A tyrosine in a loop marks this site on the target, a DUF1801 domain-containing protein from Flavobacteriia. Nearby lie a patch of strands and a loop rich in arginine and lysine.

Target sequence: MNPVEEYIERKPPEERPLWHHLRFLILESGEGITEGIKYGLPFFMHHKKIWIYLNPIKGGVDVSFMDGVQFEGVQHLLRVDGRKRVGSYRVHSVESIVHEELELLIEAAHEFKRNKS

Starting 90-residue minibinder: GVKELVREVLRLAAKKVFGKDISEEEKDALVEKLRILKRKAIDEGYDDHNGISLLIGLIKDYDPDDEELKALIMDTINQIQRKFGVDLNE

The predicted pose of the binder on its target:
Amino acid sequence: MNPVEEYIERKPPEERPLWHHLRFLILESGEGITEGIKYGLPFFMHHKKIWIYLNPIKGGVDVSFMDGVQFEGVQHLLRVDGRKRVGSYRVHSVESIVHEELELLIEAAHEFKRNKS
Amino acid sequence: GVKELVREVLRLAAKKVFGKDISEEEKDALVEKLRILKRKAIDEGYDDHNGISLLIGLIKDYDPDDEELKALIMDTINQIQRKFGVDLNE
Repeated sequence: MNPVEEYIERKPPEERPLWHHLRFLILESGEGITEGIKYGLPFFMHHKKIWIYLNPIKGGVDVSFMDGVQFEGVQHLLRVDGRKRVGSYRVHSVESIVHEELELLIEAAHEFKRNKS
Repeated sequence: GVKELVREVLRLAAKKVFGKDISEEEKDALVEKLRILKRKAIDEGYDDHNGISLLIGLIKDYDPDDEELKALIMDTINQIQRKFGVDLNE
């Protein structure tokens, strides 16, 4: 079992579906995405650079985009909370995810990597 | 109170990020202070222990040559500072 799967399996059973769902959405969103445990959390790298990480919160998960502050047209969907680079999208359950918003954010994250060189 | 402890611990964390080197002993001491802060925040009803947990992980694996790591540390410090309503420049 890889380290991210092990991390999720240590969660209470009722929380695991949300973590697996988010993990699947991120990994299946495109090519060049790898996963690992960094700093105690699931991190996703886009071509070996930090891209997205999942941070537990009370009653949910923050999907944290390393460069979310710079996403054009979708910054209003993100919690920035005094950060200069990271923006987060807070979710509480699979059933409550607004998938259209989350998928727009993931696409913005791909566009950001394509345009940064 | 918890706000004073937040200010003191976050100032120390920020100072070490911008310093040249941090010894293993200094890392351990800072991590322990962050654990104490996390416990006090939970005891006082703050829901921000997860931001402190990330900062603990970042400090434990700190690499002064990793600019992305330093950016993430500073973002995490700023998030905690904002959540607790403290100003590190006071």

The binding outcomes here are judged from the interfaces of predicted structures, so both are computed rather than measured. Each step makes several swaps in the binder and is compared with the parent, the best design so far.

## Step 1

Q: What does L54->F/L58->I/L72->M do?

A: Computed binding goes down sharply. In the parent, binder L54 rests on target L41 and Y53, binder L58 on target Y39, and binder L72 on target F43, Y53 and M66. The variant cannot be placed reliably, perhaps because these hydrophobic contacts depend on shape.

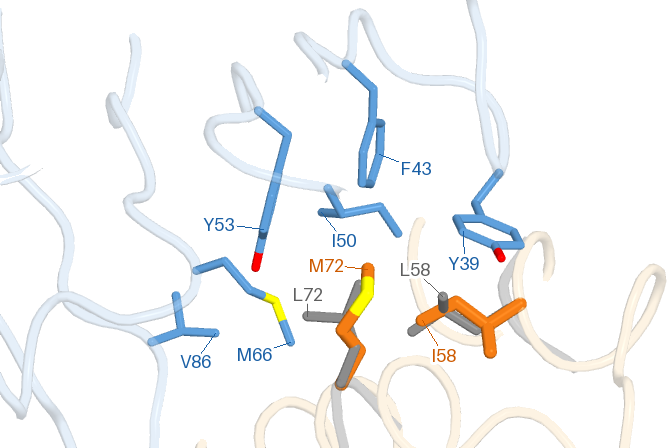
L72->M and L58->I near target Y39, F43, Y53 and M66, with old side chains gray, new ones orange and target residues blue. In every panel, a dashed line is a polar contact in that particular model; the text follows the consensus of the predictions, so the two can differ.

## Step 2

Q: How does L54->I/L69->N/A71->K fare?

A: Predicted affinity is far lower. Binder I54 and N69 keep their predecessors' partners, though N69 offers target Y39 a polar group, and binder K71 only grazes the like-charged target R85. Binder D48 gains a salt bridge to target R90, but binder L72 leaves target F43 and Y53 for Y39, which may cost hydrophobic burial.

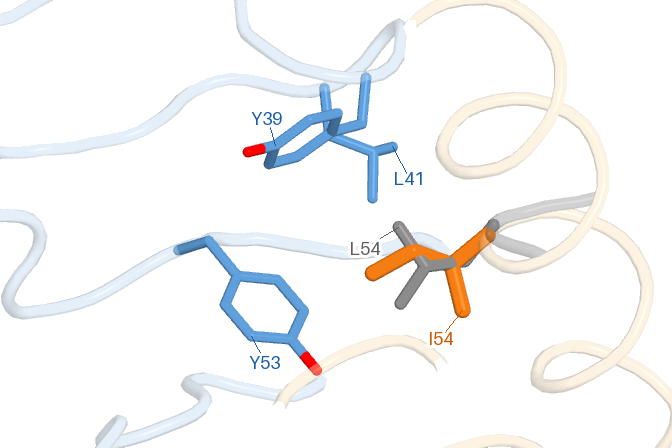
L54->I beside target Y39, L41 and Y53.

## Step 3

Q: What follows from N50->S/L54->F/L58->A?

A: The swaps are predicted to diminish binding greatly. Binder N50 hydrogen-bonds to the backbone of target P56 in the parent, but the variant has no dependable model. A bulky ring at 54 and a shortened side chain at 58 could both spoil the fit of helix 3.

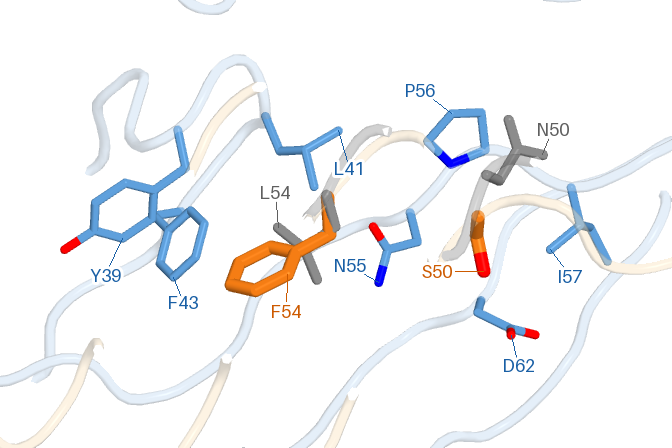
L54->F and N50->S near target L41, F43, N55 and P56.

## Step 4

Q: What about N50->Q/E68->L/D75->Y?

A: Computed binding goes down steeply, and the binder's position becomes uncertain. The parent's D75, on helix 4, hydrogen-bonds to the backbone of target K84, R85 and V86. A compact carboxylate suits backbone NH groups in a positive loop, and tyrosine probably cannot imitate it.

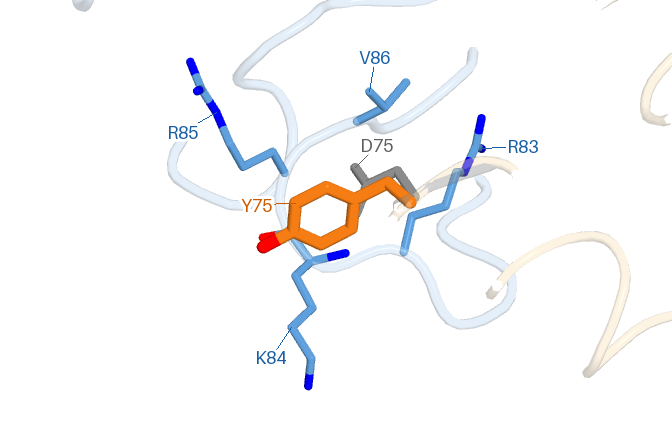
D75->Y, laid onto the parent's pose, beside target R83, K84, R85 and V86.

## Step 5

Q: What does G57->V/D61->A/A71->Q do?

A: It is predicted to boost binding, and this design becomes the parent. Binder Q71 hydrogen-bonds to target R85, which alanine only brushed. Binder A61 stays against target Y39 without aspartate's charge, and binder V57 lightly meets target Y39 and L41.

Elsewhere, binder D66 gains a hydrogen bond to target Y39, while binder L54 leaves target L41 and Y53. The new hydrogen bonds plausibly help, but no swap can be credited alone.

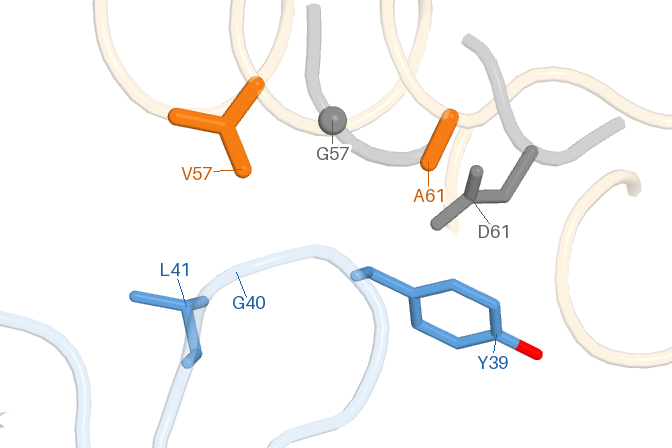
D61->A and G57->V beside target Y39, G40 and L41.

## Step 6

Q: How does L54->Y/V57->Q/D75->N compare?

A: Predicted affinity is much lower, with no trustworthy placement. Asparagine keeps the size of binder D75 but loses the charge that suits the target's basic loop. Tyrosine also adds bulk where binder L54 now meets target N55, so either could be responsible.

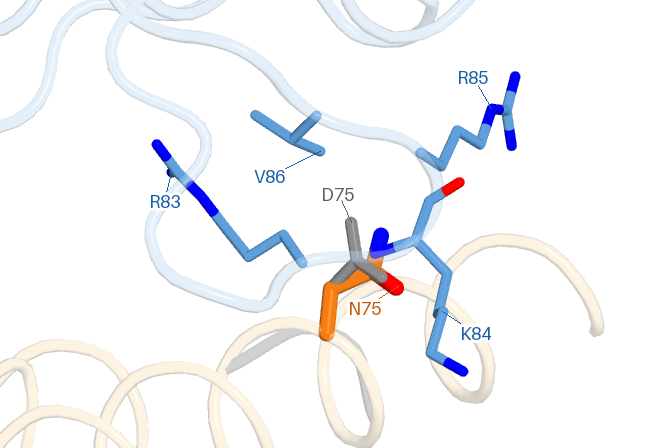
D75->N, laid onto the parent's pose, beside target R83, K84, R85 and V86.

## Step 7

Q: What comes of D47->L/E68->I/D75->Y?

A: Computed binding goes down heavily, and the model again finds no reliable arrangement. Binder D47 only skims target K58, but binder E68 forms a salt bridge with target R85 and binder D75 holds the adjoining backbone. Removing both acids likely leaves that loop poorly matched.

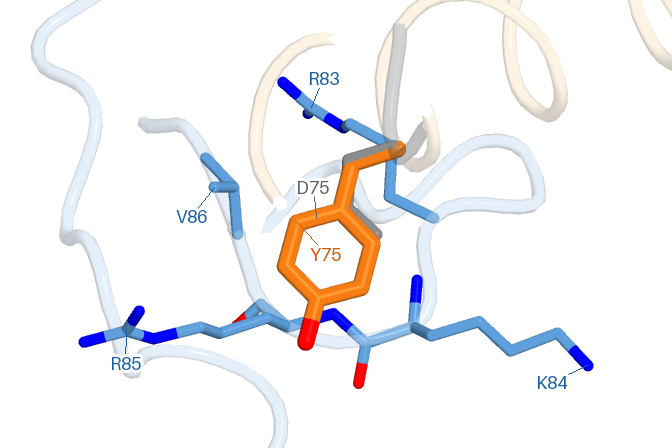
D75->Y, laid onto the parent's pose, near the target loop from R83 to V86.

## Step 8

Q: What is the effect of D47->E/E68->L/L69->M?

A: A large drop in predicted affinity. Binder L68 keeps contact with target I50 and adds M66, but cannot form the salt bridge to target R85. Binder E47 and M69 keep the old partners, while binder A61 loses target Y39. The lost charge pair and the altered fit around the tyrosine may both contribute.

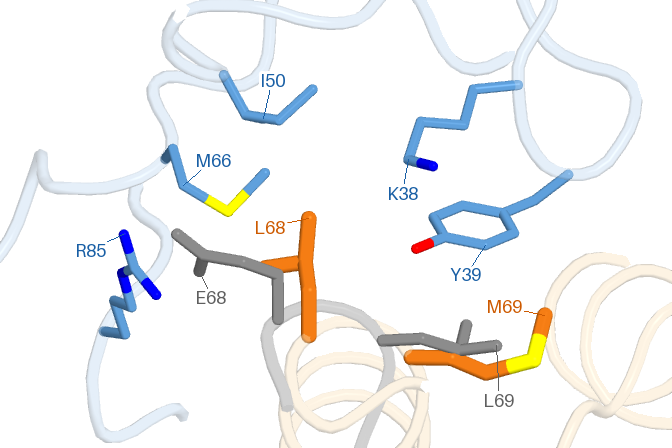
E68->L and L69->M near target Y39, I50, M66 and R85.

## Step 9

Q: How does E68->T/L69->I/Q79->M fare?

A: Computed binding is about unchanged, and the parent stays. Binder T68 lies against target Y39 and I50, binder I69 keeps target Y39, and binder M79 reaches target D81 as well as R83. The salt bridge to target R85 disappears here too, so it seems dispensable, perhaps when other contacts compensate.

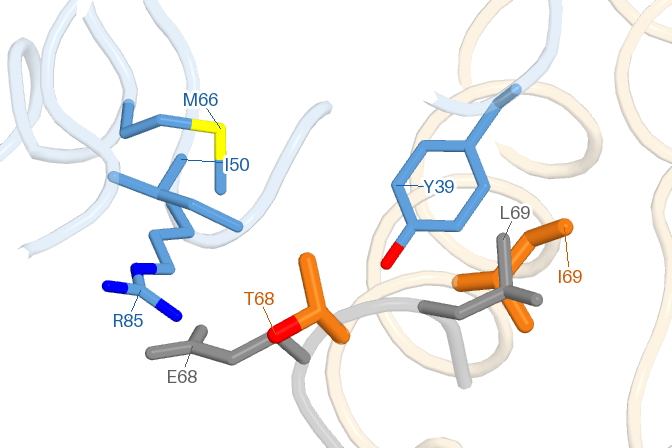
E68->T and L69->I near target Y39, I50, M66 and R85.

## Step 10

Q: What does D48->N/E68->Q/L69->Y do?

A: It is predicted to diminish binding severely, leaving no credible model of the complex. The amides remove the charges that pair binder D48 with target R90 and binder E68 with target R85. A tyrosine at binder position 69 may also crowd target Y39.

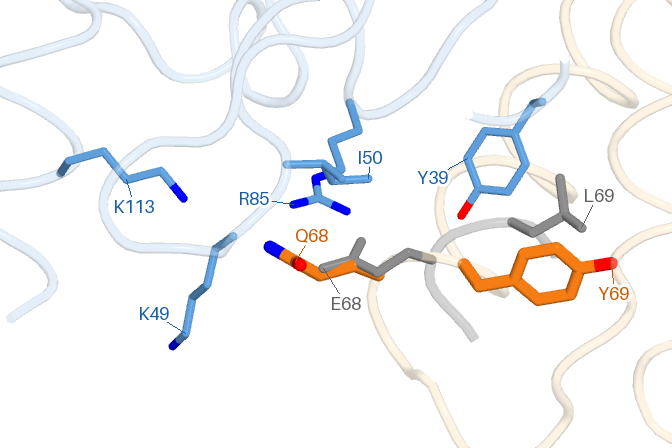
E68->Q and L69->Y near target Y39, I50 and R85.

## Step 11

Q: What about N50->Y/E68->Q/L69->M?

A: Predicted affinity is far lower. Binder Y50 adds target P56 to its contact with I57, but binder Q68 loses the salt bridge to target R85. Binder M69 still meets target Y39, while binder D66 no longer lies against that ring. As in step 8, methionine accompanies a rearrangement around the tyrosine, though the cause is not isolated.

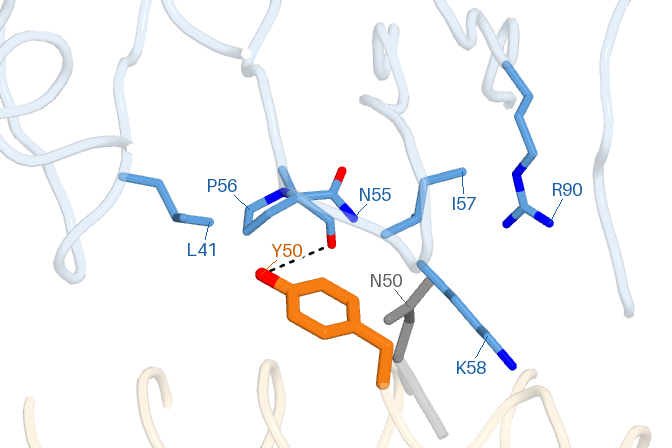
N50->Y near target N55, P56, I57 and R90.

## Step 12

Q: What follows from V57->A/L58->P/E68->I?

A: Computed binding goes down markedly, and the binder cannot be positioned with confidence. Proline replaces the binder leucine resting on target Y39 and, lacking a backbone NH, probably distorts helix 3. Isoleucine at 68 also gives up the pairing with target R85.

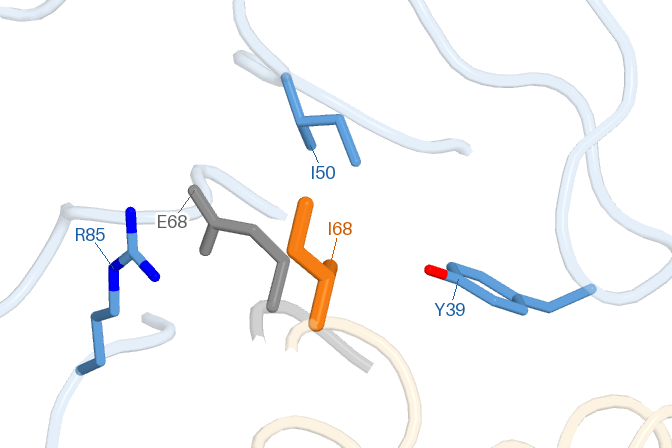
E68->I beside target Y39, I50 and R85.

## Step 13

Q: How does D47->Q/V57->Q/N78->Y compare?

A: Predicted affinity holds roughly level, so the parent is kept. Binder Q47 has no lasting target contact, binder Q57 only brushes target Y39 and G40, and binder Y78 settles against target K84. All replace residues with light contacts, which may explain the tolerance. This also makes V57->Q a less likely cause of the loss in step 6.

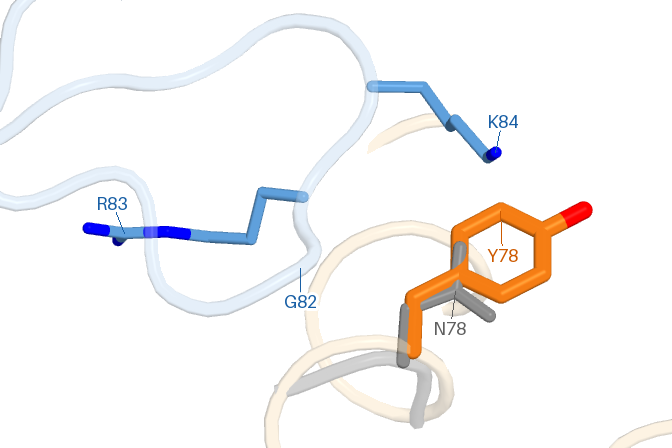
N78->Y beside target G82, R83 and K84.

## Step 14

Q: What comes of L69->F/D75->G/N78->L?

A: The swaps are predicted to diminish binding greatly, and no convincing arrangement emerges. Glycine removes the binder side chain that grips the target backbone from K84 to V86, and it may loosen helix 4. Phenylalanine could also be too large beside target Y39.

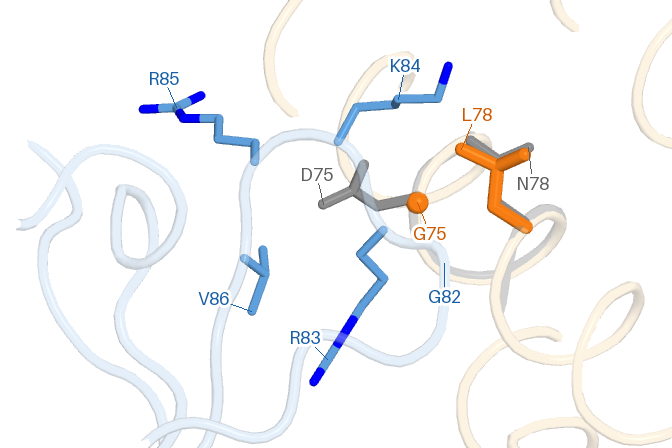
D75->G and N78->L, laid onto the parent's pose, near the target loop from G82 to V86.

## Step 15

Q: What does N50->S/N78->D/R82->H do?

A: Computed binding goes up, and this design becomes the parent. Binder S50 keeps target I57 and adds a hydrogen bond to target R90. Binder D78 turns a glancing contact into a salt bridge with target K84, while binder H82 keeps target D81 and G82 with less positive charge.

All three plausibly suit this basic surface, though their shares are unknown. The loss in step 3, which also had N50->S, now seems more likely to stem from its other swaps.

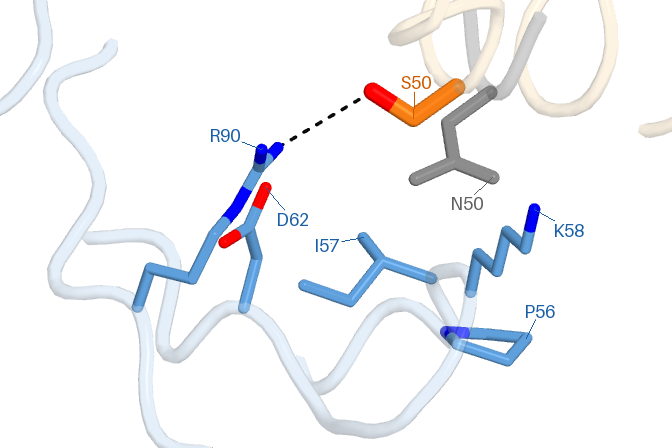
N50->S near target P56, I57 and R90.

## Step 16

Q: How does L54->V/D66->Q/Q71->N fare?

A: Predicted affinity is lower. Binder L54 touches target Y53 and N55 in this parent, whereas valine reaches only N55. Binder Q66 keeps the hydrogen bond to target Y39 but no longer lies against it. Binder N71 loses the hydrogen bond to target R85, and binder E68 loses its salt bridge there. Shorter side chains at 54 and 71 probably lack the reach.

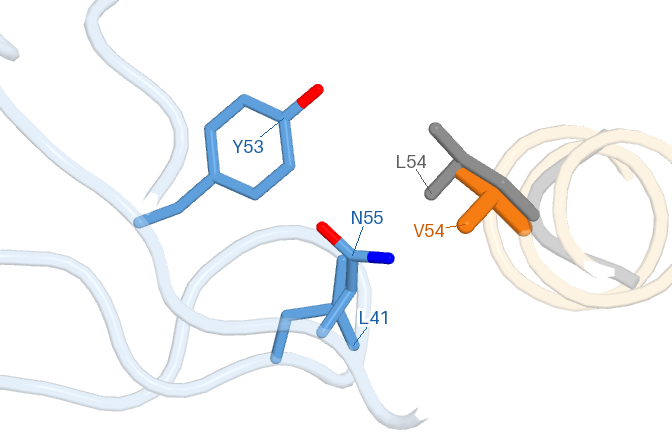
L54->V beside target L41, Y53 and N55.

## The resulting design

The best design comes from step 15 and carries N50->S/G57->V/D61->A/A71->Q/N78->D/R82->H. Its interface is modelled with confidence, and its predicted affinity is higher than the starting design's.

Final sequence: GVKELVREVLRLAAKKVFGKDISEEEKDALVEKLRILKRKAIDEGYDDHSGISLLIVLIKAYDPDDEELKQLIMDTIDQIQHKFGVDLNE

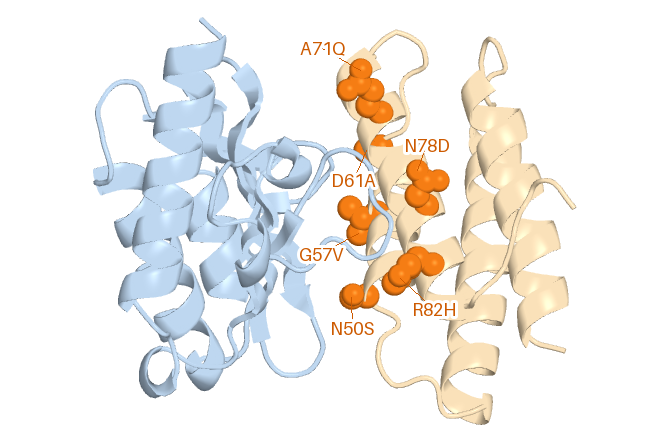
The whole final complex, with the target pale blue, the binder pale orange and side chains that differ from the start as orange spheres.

The predictions favor acids and hydrogen-bonding groups facing the target's basic residues. Binder D75 holds the backbone of target K84 to V86, and every variant that replaces it loses a reliable placement, although always alongside other swaps. Binder D78 pairs with target K84, binder E68 and Q71 with target R85, binder D48 with target R79 and R90, and binder S50 with target R90. Threonine is tolerated at 68 in one combination.

Around target Y39, L41 and Y53, the predictions favor aliphatic side chains: leucine at binder 54, 58 and 72, leucine or isoleucine at 69, valine at 57 and alanine at 61. Binder D66 adds a hydrogen bond to the tyrosine in the loop.

Since the swaps come in groups, the cautions are inferences. The models disfavor aromatic rings at binder 54 or 69, methionine at 69, proline in helix 3, shorter side chains at 54 and 71, and above all the loss of the aspartate at 75.